Designing a nanobody against a Burkholderiales aldehyde-activating protein

The target, an aldehyde-activating protein from Burkholderiales or one domain of it: MTANACECFKPNGTTQWTDRTDIGATADHWDMTHMRCAKCGTHWVRAFTEHEAFSRSGRFYRAPVTDAELSEITADAALARIEAAPLRIAGGSRFDGVEHVSSGPAQLMTAS

The starting binder, a 112-residue nanobody: EVQLVESGGGLVQAGGSLRLSCVASGITLSNHNLAWYRQPPGNERDWVATIFDDLTVYADSVKGRFTVSRDNAKNTLYLQMNSLEPEDTATYYCWDINTGIWGQGTLVTVSS

In silico complex, binder last:
Amino acid sequence: MTANACECFKPNGTTQWTDRTDIGATADHWDMTHMRCAKCGTHWVRAFTEHEAFSRSGRFYRAPVTDAELSEITADAALARIEAAPLRIAGGSRFDGVEHVSSGPAQLMTAS
Amino acid sequence: EVQLVESGGGLVQAGGSLRLSCVASGITLSNHNLAWYRQPPGNERDWVATIFDDLTVYADSVKGRFTVSRDNAKNTLYLQMNSLEPEDTATYYCWDINTGIWGQGTLVTVSS
Repeated sequence: MTANACECFKPNGTTQWTDRTDIGATADHWDMTHMRCAKCGTHWVRAFTEHEAFSRSGRFYRAPVTDAELSEITADAALARIEAAPLRIAGGSRFDGVEHVSSGPAQLMTAS
Repeated sequence: EVQLVESGGGLVQAGGSLRLSCVASGITLSNHNLAWYRQPPGNERDWVATIFDDLTVYADSVKGRFTVSRDNAKNTLYLQMNSLEPEDTATYYCWDINTGIWGQGTLVTVSS
């Protein structure tokens, strides 16, 4: 399956997700999930946070992972994978519903 | 079967240039998101650059000195490395983000 043509690797695409599974929450309150693209089968981990008292505080970051990386993955490990990812897609109301791509090491913060 | 094979590494003086190649088989490289990583002796693999769609993103340590390109006819990804420094000494790997397949690596040694 050629995955580069798949919408799941593109910001602002219309991706259908399957196999959604909670990984858990980090100490900094990232809600971590695993999901799989229904079209190409690629596995993704997703970090989500929001502060309901503040408008435009919701945000997610997602990055592709392999089957091997999912084995025994913890919430902290999933976050670390997103923070180190060579390709990471971000979205949510913090970004006014516009998704964008970033790459390489980052420190994802819930306090802003 | 997906394979990535790096080549072009060697010994070069500081200030010199090298071009690394990553030849893919089992995939059409232009349809995939790809990254270059490097592993300095005794250290972890560090992200170098990502190519996705029409965009390339570089680590700060190599920005302005390294350039990624593709040759779709040869199914090959290149890393042009200019103004090399001893700190660039590492085994360089290409990585197919979509499949999770790593190449076997090519050693670059930069002498002072």

The site combines the target's N-terminal loop (Ala3, Asn4), helical Phe9, strand residues Pro64 and Val101, and two further loops, Pro86–Leu87 and Ser103–Pro105. The binder surrounds target Pro86 with framework residues Tyr37 and Trp47, CDR2 residue Thr50, and CDR3 residues Trp95 and Ile97, while its CDR1 hydrogen-bonds to target Asn4. Both chains are numbered sequentially, without an antibody numbering scheme.

All structures and binding effects described here are computed, not measured. Each trial changes the template, meaning the best design so far, and is judged against it.

Trial 1. The predicted effect of T50S, in CDR2, is to reduce binding sharply. Binder Thr50 packs against target Pro86 and hydrogen-bonds to its backbone. Serine keeps the hydroxyl but lacks the methyl group, which may fill space or orient that bond. The variant has no reliable pose, so this remains an inference.

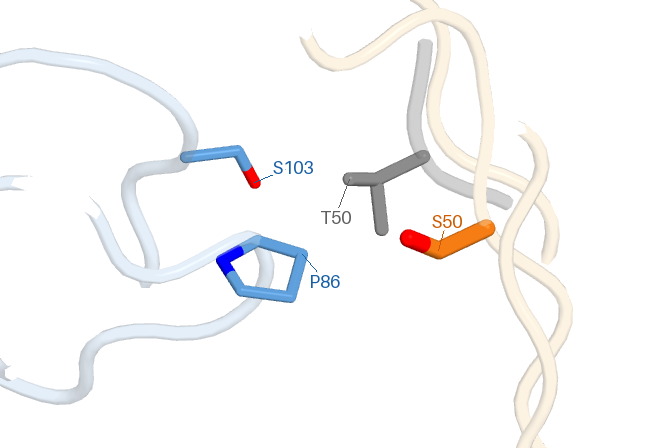
T50S beside target Pro86 and Ser103, with the old side chain gray, the new one orange and target residues blue. Here and below, any dashes link polar atoms that lie close in one sampled model; a bond that most other predictions lack is treated as absent in the text.

Trial 2. Should N98F be adopted in CDR3, the target is expected to be held far more weakly. Binder Asn98 lies against target Ala3 and Phe9. An aromatic ring might seem a natural partner for Phe9, but no convincing complex emerges, which suggests that the position suits something smaller or more polar.

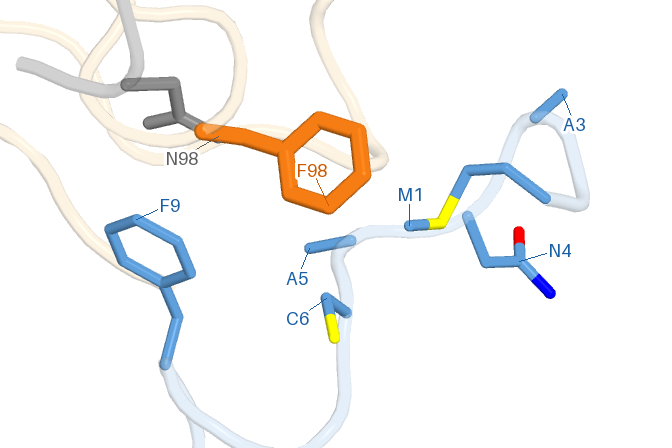
N98F near target Ala3, Asn4 and Phe9.

Trial 3. Swap in G100A and the nanobody ends up a much weaker predicted binder. Gly100, in CDR3, only grazes target Thr66, and the variant cannot be placed with confidence. The contacts explain little, though glycine may permit a backbone turn that alanine resists.

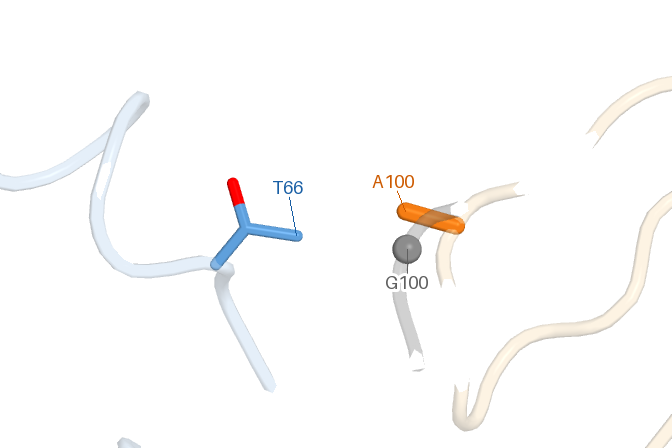
G100A near target Thr66.

Trial 4. Computationally, the binder carrying V57H binds comparably to the template. At this CDR2 position histidine rests on target Ser103, just as valine does. Elsewhere, binder Asn98 gains a hydrogen bond to target Asn4, and binder Thr50 stops packing on Pro86. With no net advantage, Val57 stays.

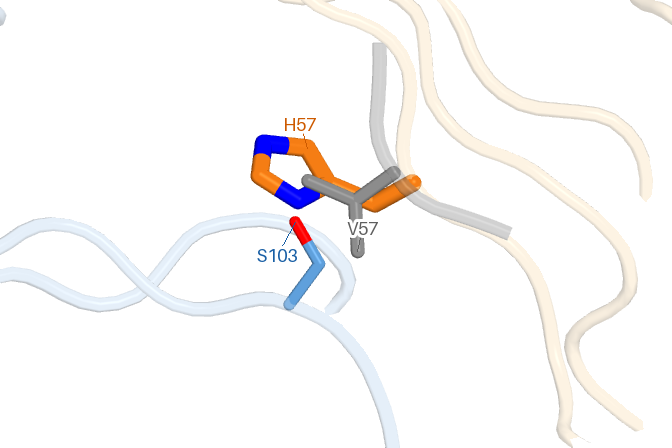
V57H beside target Ser103.

Trial 5. Placed in the template, T99Y appears strongly unfavorable to modelled binding. Thr99, in CDR3, makes only glancing contact with target Thr66, and the variant yields no trustworthy pose. So slight a contact cannot explain the loss; the large ring may crowd the interface or reshape the loop.

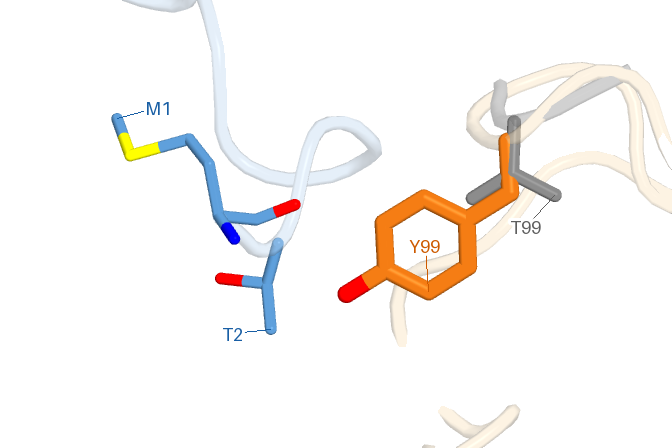
T99Y near target Met1 and Thr2, with the variant laid onto the template's pose.

Trial 6. Together, N31T and T50Y are predicted to reduce binding greatly. In the template, the backbone of CDR1 residue Asn31 hydrogen-bonds to target Asn4, and Thr50 sits against target Pro86. No dependable pose results. Tyrosine may be too large for the spot that threonine fills, but the two changes cannot be judged separately.

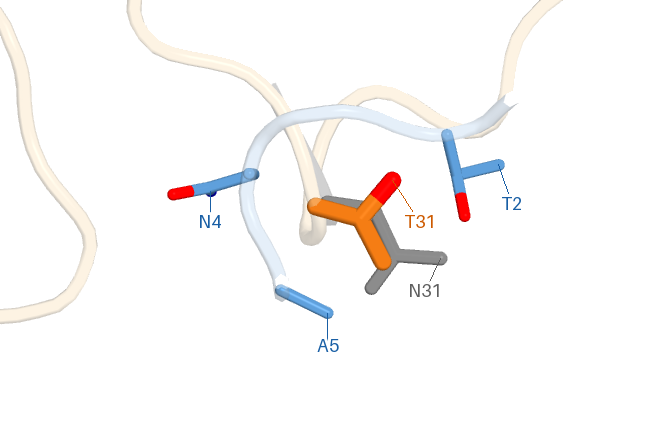
N31T near target Thr2, Asn4 and Ala5, with the variant laid onto the template's pose.

Trial 7. With I97D and N98H, both in CDR3, the computed hold on the target is far weaker. Binder Ile97 packs on target Pro64 and Pro86, and its neighbor Asn98 on Ala3 and Phe9. Burying a charge against proline rings would be costly, and histidine adds bulk at 98. Either could be responsible, and the pose is too uncertain to help.

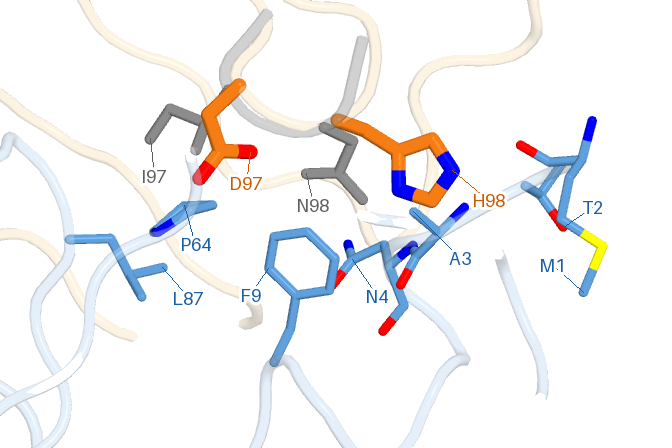
I97D and N98H near target Ala3, Phe9, Pro64 and Leu87, with the variant laid onto the template's pose.

Trial 8. Swap in V57F and the result is a stronger predicted binder. Where valine reaches only target Ser103, phenylalanine also covers Val101, plausibly shielding more nonpolar surface. Nearby, binder Phe52 gains contact with target Pro11, and binder Thr50 trades its packing on Pro86 for a hydrogen bond to Ser103. The V57F variant becomes the template.

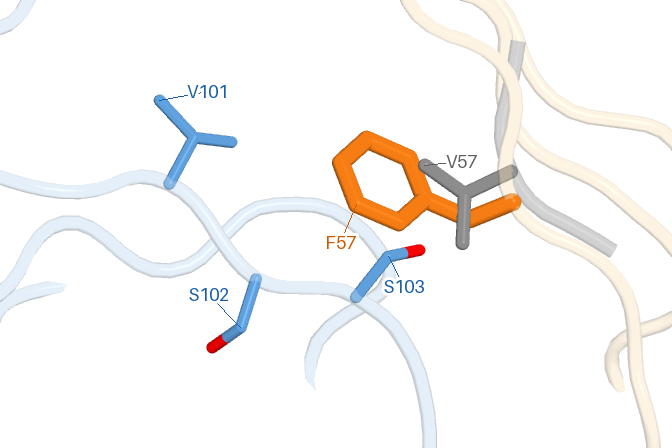
V57F beside target Val101, Ser102 and Ser103.

Trial 9. Computationally, the binder carrying H32Y in CDR1 compares very unfavorably with the template. His32 packs against target Asn4 and hydrogen-bonds to it, whereas tyrosine merely brushes it. Binder Phe52 gains contact with target Phe9, but framework Tyr37 and Trp47 both lose their packing on Pro86. The longer ring seems to sacrifice a local bond and shift the wider interface.

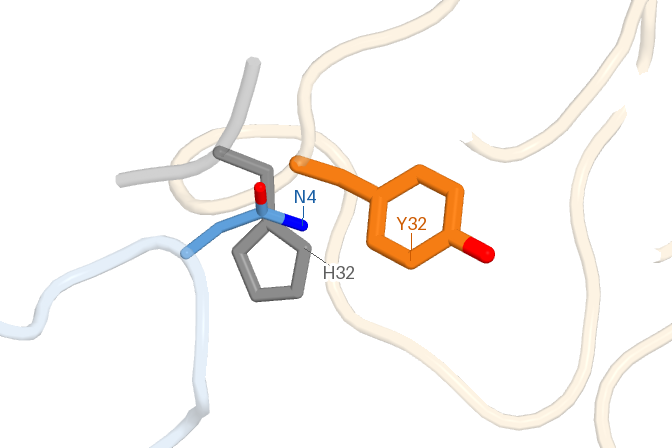
H32Y beside target Asn4.

Trial 10. N98F, placed in the template that now carries Phe57, seems highly unfavorable to predicted binding. Binder Asn98 here lies against target Asn4 and Phe9, and the variant again has no credible pose. The gain in CDR2 apparently does nothing to accommodate this ring in CDR3.

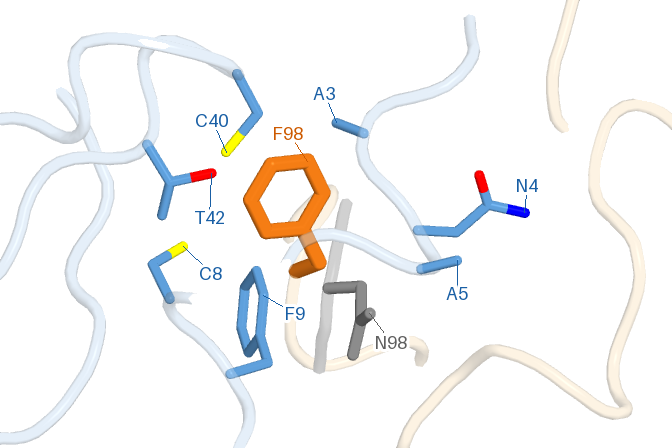
N98F near target Ala3, Asn4, Phe9 and Thr42, with the variant laid onto the template's pose.

Trial 11. What F52Y does to modelled binding is improve it. This CDR2 ring stays on target Leu87 and Val101, and the residue now hydrogen-bonds to the backbone of target Phe9. Its packing on Pro11 is lost, as is that of binder His32 on Asn4. The added hydroxyl probably accounts for the gain, supplying a polar anchor while the ring still covers nonpolar surface. Tyr52 joins the template.

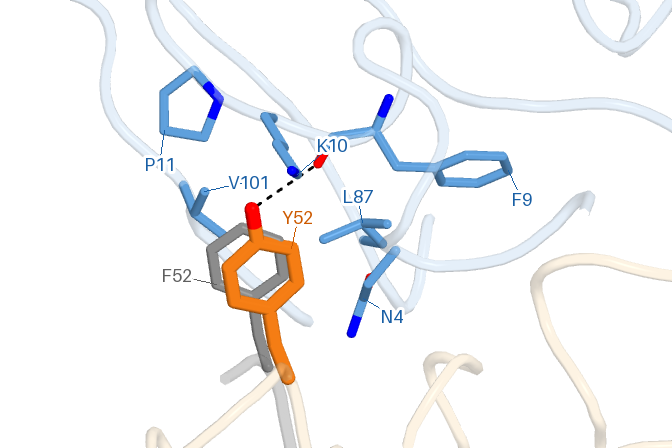
F52Y among target Phe9, Pro11, Leu87 and Val101.

Trial 12. Should Y52N and F57W be adopted, the target is expected to be held more weakly. Binder Asn52 loses the bond to target Phe9 and scarcely reaches Leu87 or Val101. Binder Trp57 spreads across Val101, Ser102 and Ser103, and His32 regains its packing on Asn4. Losing the tyrosine is the likelier cause, although tryptophan is not tested alone.

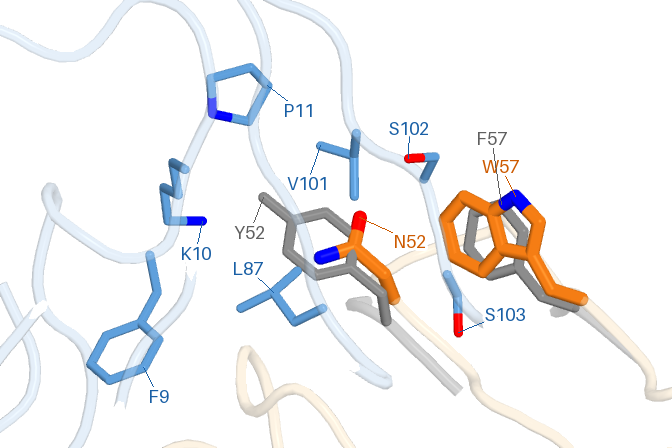
Y52N and F57W near target Phe9, Leu87, Val101 and Ser103.

Trial 13. Introduce N31M and F57Q and the nanobody ends up a weaker predicted binder. Binder Met31 packs on target Asn4, which Asn31 now only skims. Binder Gln57 hydrogen-bonds to the backbone of target Val101 and to Ser103, but no longer packs on Val101, and Thr50 loses its bond to Ser103. Exposed hydrogen bonds compete with water and may not repay the lost ring, though Met31 could also contribute.

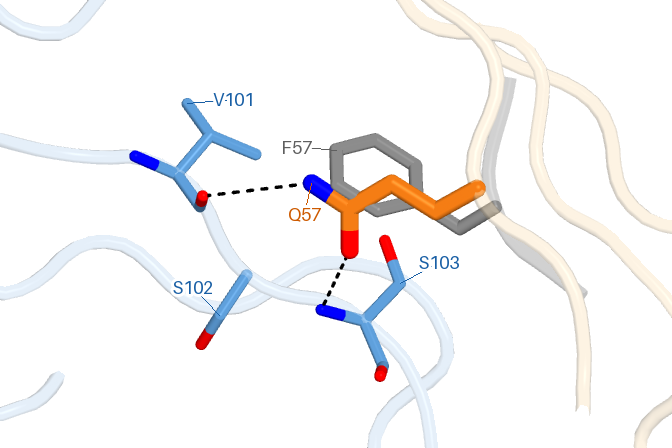
F57Q beside target Val101, Ser102 and Ser103.

Trial 14. With Phe57 and Tyr52 in place, the binder carrying N98F binds far less favorably than the template in the computation. This time a pose is available: Phe98 packs on target Ala3 as well as the Phe9 that asparagine touches, while binder Asn33 loses its packing on Leu87. These modest differences do not explain so large a drop.

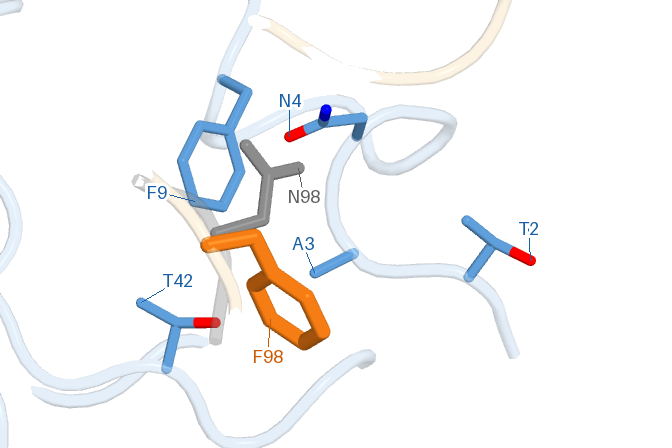
N98F near target Ala3, Asn4 and Phe9.

Trial 15. The pair S30N and Y52F seems unfavorable to predicted binding. In CDR1, Ser30 lightly touches target Asn4, and Asn30 makes no lasting contact. Binder Phe52 recovers its packing on target Pro11 but loses the bond to the Phe9 backbone, while Phe57 adds contact with Ser102. The result agrees with trial 11 on the value of the hydroxyl, although S30N may play a part.

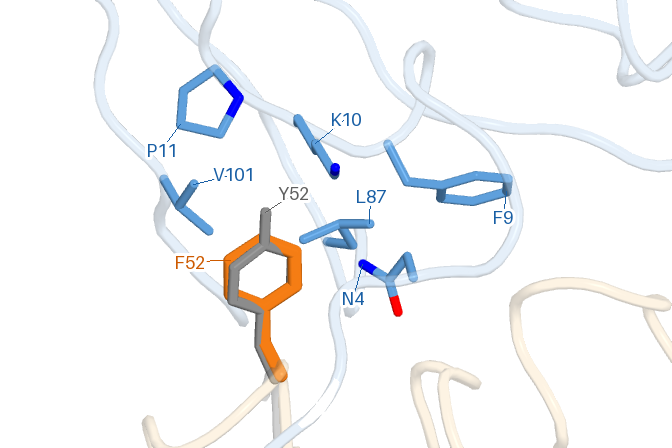
Y52F among target Phe9, Pro11, Leu87 and Val101.

Trial 16. The combined effect of N33S and W95Q is to improve computed binding. In CDR1, Asn33 hydrogen-bonds to target Asn4 and packs on Leu87, while serine just grazes Leu87. In CDR3, Trp95 packs on target Pro86, which glutamine hardly touches. Binder Thr50 also loses its bond to Ser103, so the contacts do not explain the gain. Smaller side chains may let the binder settle better, but neither change can be credited alone. Both enter the template.

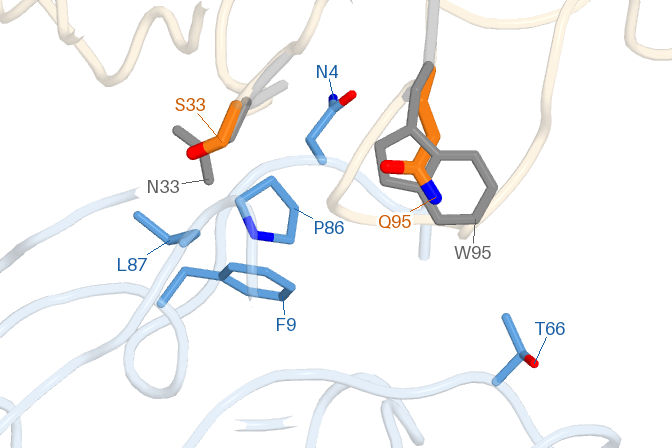
N33S and W95Q near target Asn4, Pro86 and Leu87.

Trial 17. If F57L is adopted, the modelled hold on the target weakens. Leucine lies on target Ser102 and Ser103 but gives up Val101. New contacts elsewhere, from binder Ser33 to Asn4, Tyr52 to Pro11 and Asp53 to Ala3, do not compensate. Being nonpolar seems insufficient at 57; the reach of phenylalanine to Val101 probably matters.

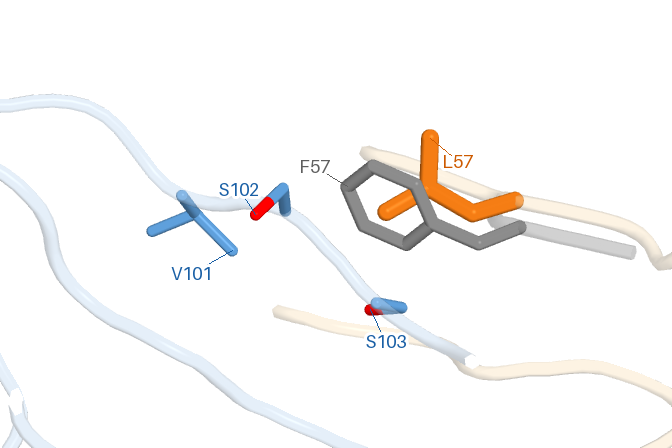
F57L beside target Val101, Ser102 and Ser103.

Trial 18. Swap H32Y into the current template and it becomes a much weaker predicted binder. His32 now hydrogen-bonds to the backbone of target Ala3 and packs on Ala3 and Asn4. Tyrosine lies against Ala5 and Lys10 instead, and binder Asn31 loses its contact with Ala5. As in trial 9, the larger ring seems unable to reproduce the polar fit of histidine.

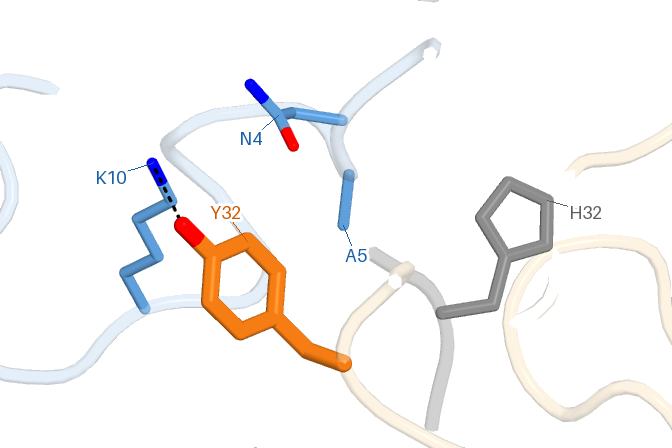
H32Y near target Asn4, Ala5 and Lys10, with the old binder laid onto the new pose.

Trial 19. Computationally, the binder carrying H32M compares very poorly with the template. Methionine loses the hold of histidine on target Ala3 and Asn4 and finds no stable partner, although binder Tyr52 gains contact with Pro11 and Phe57 with Ser102. Since a flexible nonpolar chain also fares badly, the position probably needs a compact ring that can hydrogen-bond.

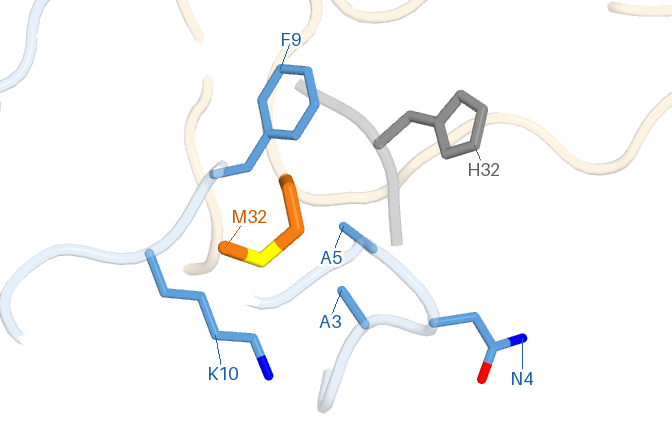
H32M near target Ala3, Asn4 and Ala5.

The best design overall comes from trial 16 and carries N33S, F52Y, V57F and W95Q. It is predicted to bind far better than the starting nanobody, with a confidently modelled interface.

Its sequence is: EVQLVESGGGLVQAGGSLRLSCVASGITLSNHSLAWYRQPPGNERDWVATIYDDLTFYADSVKGRFTVSRDNAKNTLYLQMNSLEPEDTATYYCQDINTGIWGQGTLVTVSS

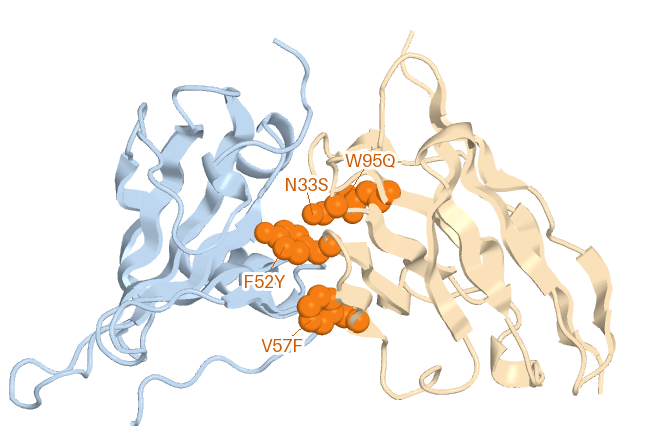
The whole final complex, with the target pale blue, the binder pale orange and the side chains that differ from the start as orange spheres.

Against this target, the predictions favor a binder that surrounds target Pro86 with Tyr37, Trp47, Thr50 and Ile97. Position 50 appears to need a small, branched side chain that can bond to the Pro86 backbone, and even serine is a poor substitute. Two aromatic residues in CDR2 cover target Val101: tyrosine at 52, which also packs on Leu87 and bonds to the Phe9 backbone, and phenylalanine at 57, which extends to Ser103. The target's N-terminal loop is best met by histidine at binder position 32, and target Phe9 by the small, polar Asn98. Ser33 and Gln95 are favored as a pair, for reasons that remain unclear.

The predictions argue against tyrosine or methionine at 32, leucine at 57, and added bulk at the CDR3 positions 98 to 100, even where the original residue scarcely meets the target. Removing the ring at 52, placing a charge at 97 and putting glutamine at 57 also look unpromising, though each is tested only alongside another change.